User: How can a small helical binder cover a site where greasy side chains lie among charged and polar ones? The target is a GIY-YIG nuclease family protein from Nitrosomonas.

Target: MEKPDNPWIYDGCTDLLKVAVEPVPSVKGGYIVVFVLEDQSIWLGATRDPIVYSANWARKVGSFGLNKITRVLVSRPLRRFESARLLMKEALRTYKDQHSNAYYLDVETLTEKVRPIFLAALPSA

Starting minibinder: GRARRRRLKRNLQREMRRFLRAARRNGADYSEEFLERIPSYFSEAEIDSMSDDDLEFFTHLIRKAIRRLLA

Expert: It has to bury nonpolar surface without stranding polar groups. Here, binder helix 4 lies across target Trp43, Trp57 and Val61, while residues from helices 1 and 2 gather around target Phe64. All structures and outcomes here are computed, not measured. Each step is compared with the baseline, the best design so far.

User: What does Asp54Tyr do in helix 4?

Expert: It ranks far worse. The aspartate hydrogen-bonds to target Trp43 and rests against target Trp57, whereas the tyrosine variant has no reliable placement. A bulky ring may be a poor substitute for a compact hydrogen-bond acceptor.

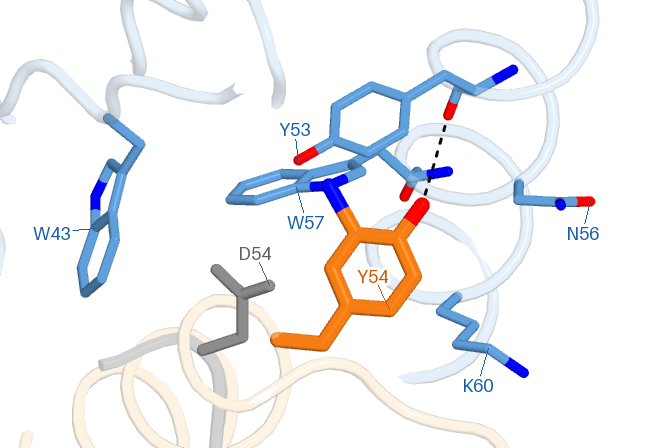
Asp54Tyr near target Trp43, Tyr53 and Trp57, with the old side chain gray, the new one orange and target residues blue. Dashes in these pictures mark polar contacts in a single prediction; the text follows the consensus of the predictions, so the two can differ.

User: And Phe57Asn, a turn further along?

Expert: This is predicted to bind better and becomes the baseline. Phenylalanine contacts target Leu37, Trp43, Trp57 and Val61. Asparagine keeps the Trp43 contact and hydrogen-bonds to the backbone of target Asn101, which may repay the lost nonpolar packing.

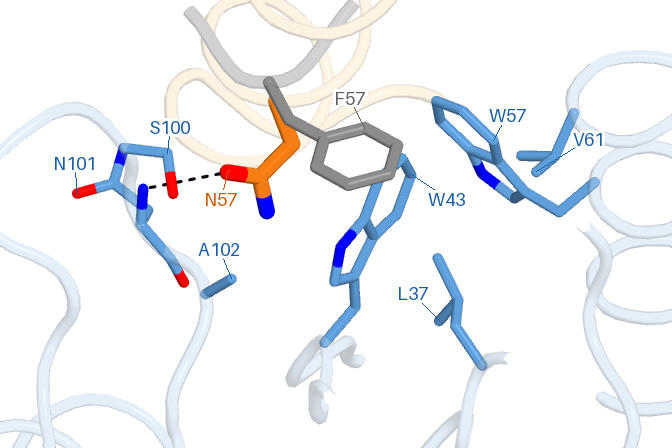
Phe57Asn with target Leu37, Trp43, Trp57, Val61 and Asn101.

User: What about Asp54Ile + Asn57Tyr + Leu61Trp, all in helix 4?

Expert: The combination ranks far worse, with no dependable binding arrangement. In the baseline, Asp54 hydrogen-bonds to target Tyr53, Asn57 bonds to target Asn101, and Leu61 touches target Val61 and Leu66. Lost bonds and added bulk are both plausible causes, but no single substitution can be blamed.

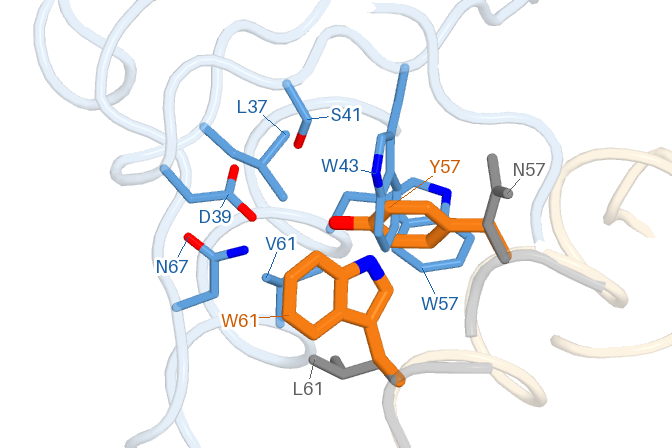
Asn57Tyr and Leu61Trp laid onto the baseline pose, near target Trp43, Trp57 and Val61.

User: How does Asn57Leu fare alone?

Expert: It is predicted to bind far worse. Leucine still meets target Trp43 and Asn101 and adds target Ala102, but loses the backbone hydrogen bond. Since asparagine outranks both leucine and phenylalanine, this spot seems to favor a polar group.

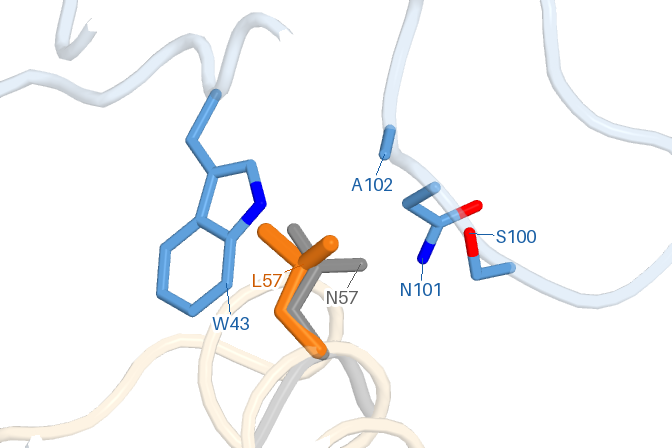
Asn57Leu beside target Trp43, Asn101 and Ala102.

User: What comes of Tyr41Leu + Ser51Asn + Arg68Lys?

Expert: Together they rank better and are carried forward. In helix 2, Leu41 lies against target Arg59 and Lys60, giving up tyrosine's hydrogen bonds to target Lys60 and Ser63. In the loop, Ser51 only grazes target Arg85, while Asn51 bonds to the backbone of target Ala46. In helix 4, Lys68 loses arginine's bonds to the backbone of target Phe64 and Gly65. The new loop bond may help, but this step cannot separate the contributions.

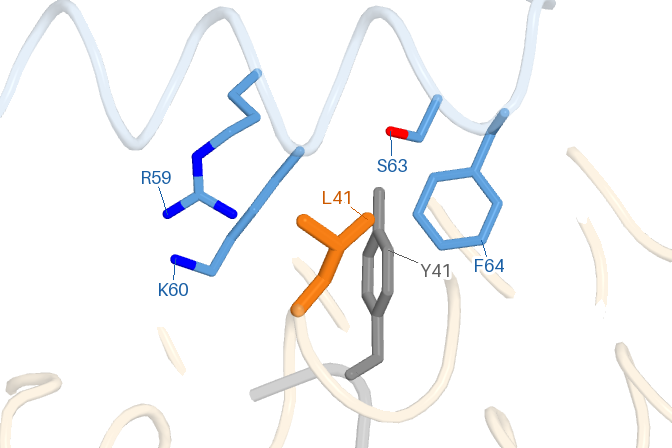
Tyr41Leu with target Arg59, Lys60, Ser63 and Phe64.

User: Does Asp53Glu, early in helix 4, change anything?

Expert: It ranks about the same, so Asp53 stays. Both acids form salt bridges with target Arg85 and Lys89, whose flexible side chains probably accommodate the extra length.

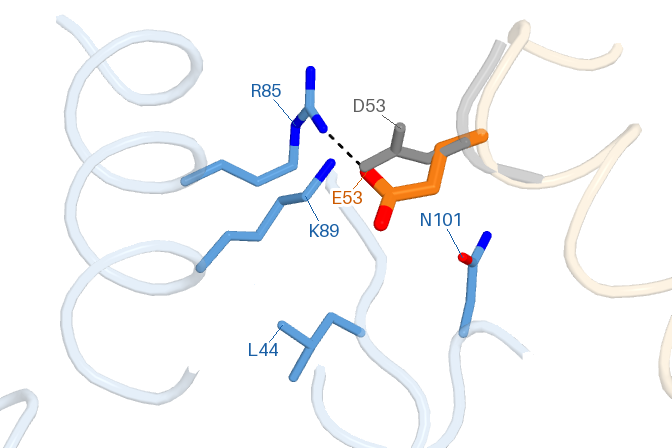
Asp53Glu with target Arg85 and Lys89.

User: And Asp53Tyr + Glu56His + Ile62Glu along that helix?

Expert: That set is predicted to bind far worse, and the binder sits differently. Positions 53 and 56 lose their bonds to target Arg85, Lys89 and Asn101 and find no lasting partners. Position 62 leaves target Phe64, its new glutamate pairing with target Arg80 and Ser83. A new salt bridge apparently cannot make up for the disrupted interface.

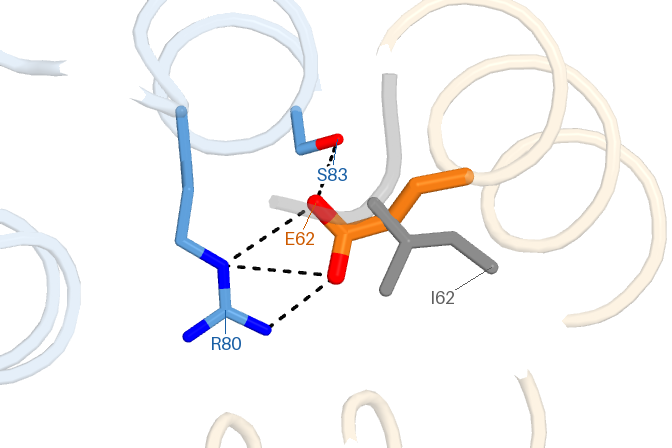
Ile62Glu near target Arg80 and Ser83, with the old binder laid onto the new pose.

User: What does Asp53Leu do?

Expert: It is predicted to be harmless, though no better, and the baseline stands. Leucine trades the salt bridges for contact with target Gly45. Those bridges therefore look dispensable, perhaps because water competes for the charges.

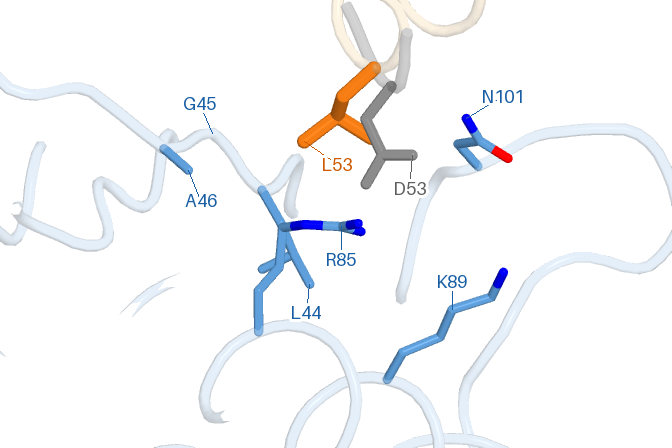
Asp53Leu near target Gly45, Arg85 and Lys89.

User: How about Glu56Tyr?

Expert: The prediction is that it binds worse. Tyrosine leans on target Asn101 where glutamate hydrogen-bonds to it. Binder Asn57 and His60 also lose bonds to the backbone of target Leu44 and Asn101, respectively, suggesting that the ring unsettles a local polar network.

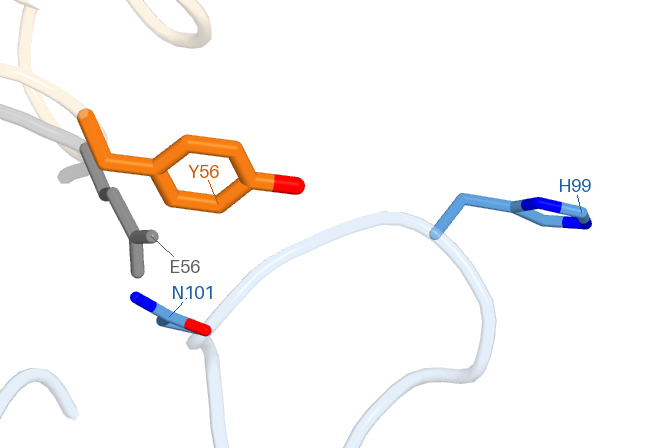
Glu56Tyr beside target His99 and Asn101.

User: What about Phe34Tyr in helix 2?

Expert: The ranking is essentially unchanged, and Phe34 remains. Both rings touch target Ser63, and the hydroxyl adds a bond to its backbone. That bond may only repay the cost of taking the hydroxyl out of water.

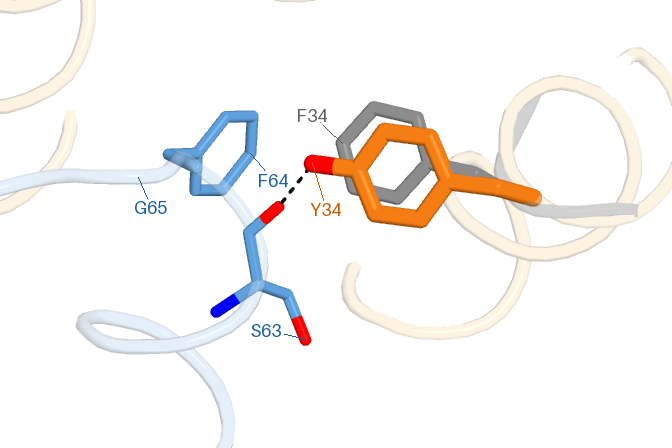
Phe34Tyr with target Ser63 and Phe64.

User: And Lys68Asn, near the binder's end?

Expert: It ranks level with the baseline and is not kept. Lysine only brushes target Gly65, and the shorter asparagine makes no persistent contact, so little seems to be at stake.

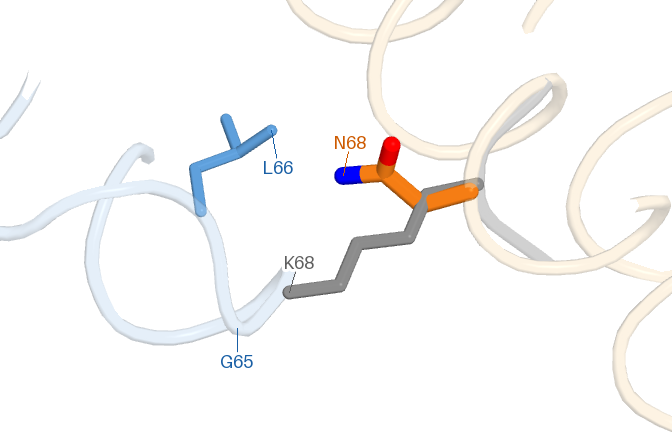
Lys68Asn near target Gly65 and Leu66.

User: What happens with Phe42Tyr + Asn51Leu + Asp54Asn?

Expert: These are predicted to be very harmful together, leaving the binder's placement uncertain. In the baseline, loop residue Phe42 covers target Lys60 and Phe64, Asn51 bonds to target Ala46, and Asp54 bonds to target Tyr53 and Trp57. Each substitution alters polarity or charge at a contact, so the cause is unresolved.

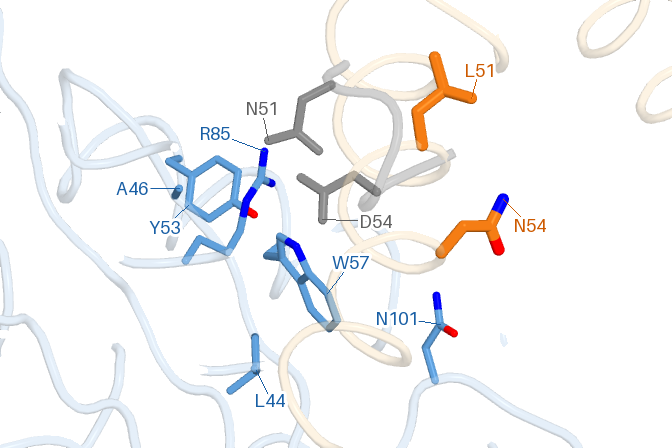
Asp54Asn and Asn51Leu laid onto the baseline pose, near target Ala46, Tyr53 and Trp57.

User: How does Lys68Met compare?

Expert: It is predicted to be neutral, so lysine stays. Methionine reaches target Leu66 instead of skimming target Gly65, but nonpolar contact at this edge seems to add little.

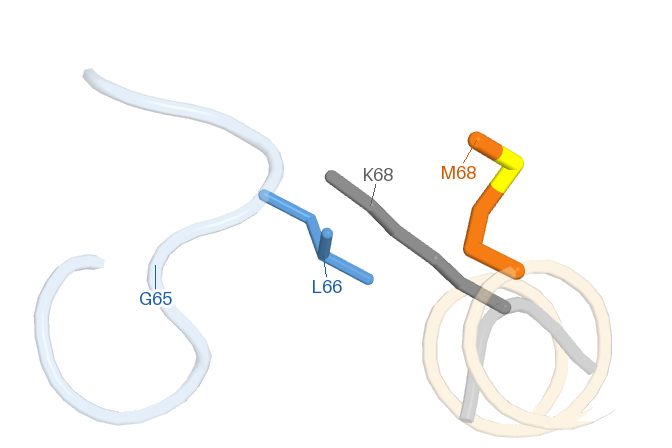
Lys68Met near target Gly65 and Leu66.

User: What does Phe58Ala do in the middle of helix 4?

Expert: It ranks better and becomes the baseline. Phenylalanine touches target Trp57, Lys60 and Val61, and alanine keeps only Trp57. However, binder Met50 now settles against target Trp57 and Lys60, and binder Asn51 against target Arg85. Removing the ring may let that loop fit more closely, and alanine also suits a helix.

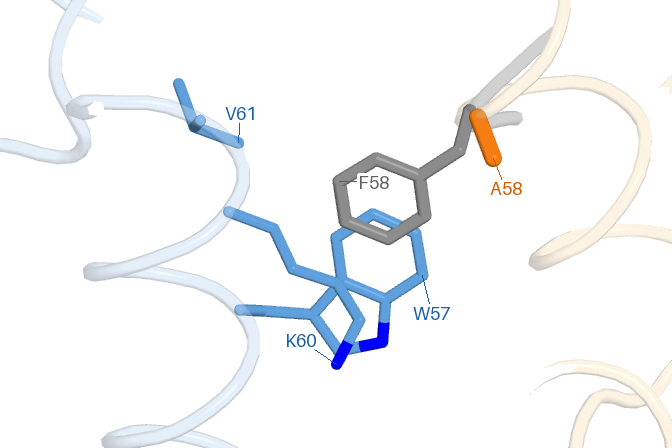
Phe58Ala with target Trp57, Lys60 and Val61.

User: And Leu61Lys, a turn along?

Expert: This ranks far worse, and no convincing complex emerges. Leucine nestles against target Val61 and Phe64, a nonpolar patch where burying a charge would probably be costly.

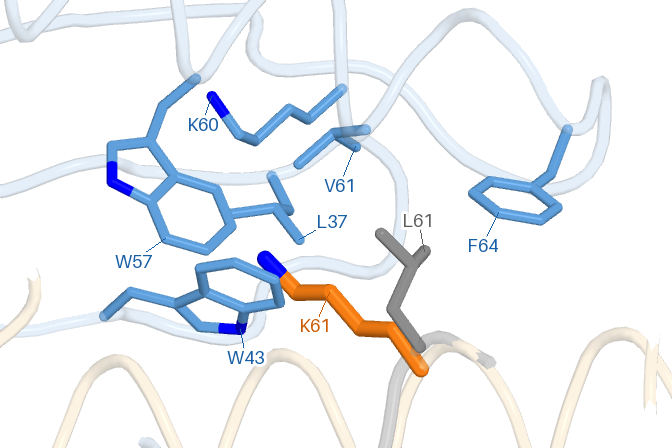
Leu61Lys laid onto the baseline pose, near target Val61 and Phe64.

User: What about Phe19Tyr in helix 1?

Expert: It is predicted to bind worse. Either ring touches target Phe64, but with tyrosine, binder Tyr30 loses its packing and backbone bond there, and binder Phe34 leaves target Ser63. Although binder Leu41 gains contacts, the hydroxyl seems to disturb the aromatic cluster.

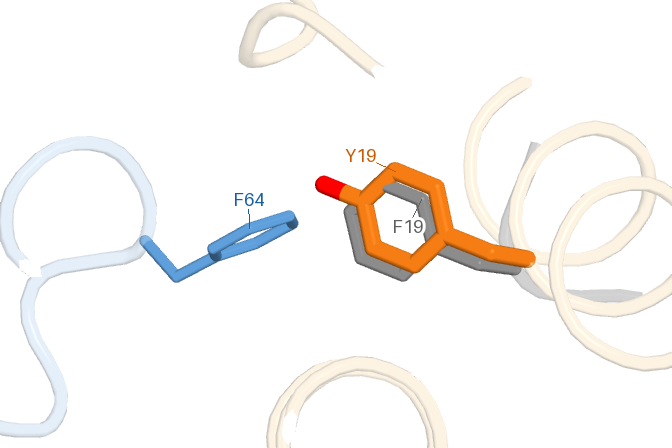
Phe19Tyr beside target Phe64.

User: How does Leu61Asn do?

Expert: It ranks far worse, with no trustworthy placement to replace leucine's packing on target Val61 and Phe64. Asparagine is uncharged, so together with lysine it suggests that this position needs a nonpolar side chain.

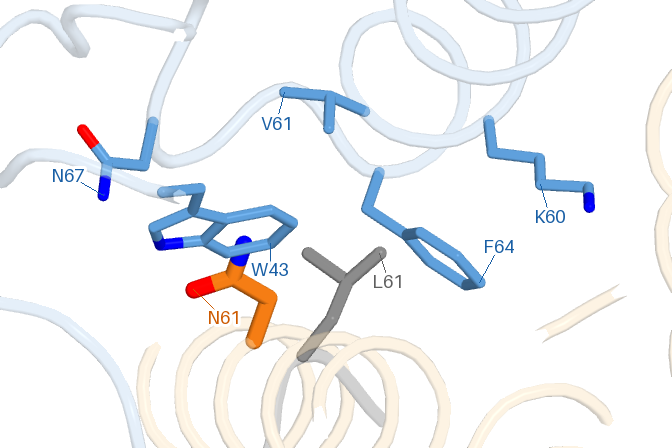
Leu61Asn laid onto the baseline pose, near target Val61 and Phe64.

User: Which design comes out best, and what does this target want?

Expert: The best carries Tyr41Leu + Ser51Asn + Phe57Asn + Phe58Ala + Arg68Lys. It is predicted to bind far better than the start, with a confidently modelled interface.

Final sequence: GRARRRRLKRNLQREMRRFLRAARRNGADYSEEFLERIPSLFSEAEIDSMNDDDLENATHLIRKAIRKLLA

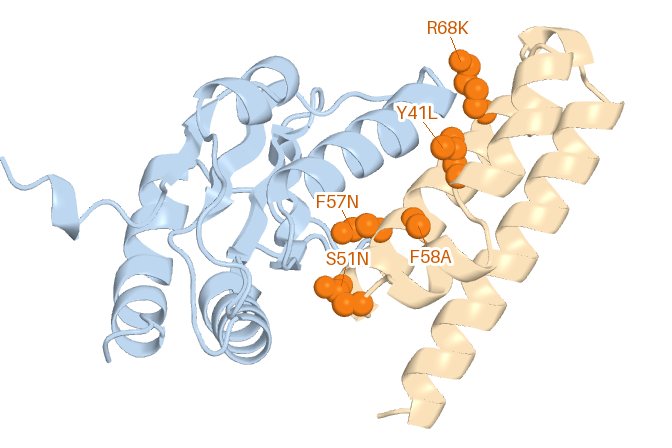
The final complex, with the target pale blue, the binder pale orange and side chains that differ from the start as orange spheres.

The predictions favor a nonpolar enclosure around target Phe64, including binder Phe19, Tyr30, Phe34, Phe42 and Leu61. Along helix 4 they favor Asp54 by target Tyr53 and Trp57, Glu56 by target Asn101, and a small Ala58 that seems to leave room for binder Met50. Asparagine is preferred at binder position 57, beside target Trp43, although its backbone bond is absent from the final model. Binder positions 53 and 68 accept both polar and nonpolar side chains, and position 34 tolerates a hydroxyl.

The predictions argue against tyrosine at binder positions 19, 54 and 56, leucine or phenylalanine at 57, and a polar or charged side chain at 61.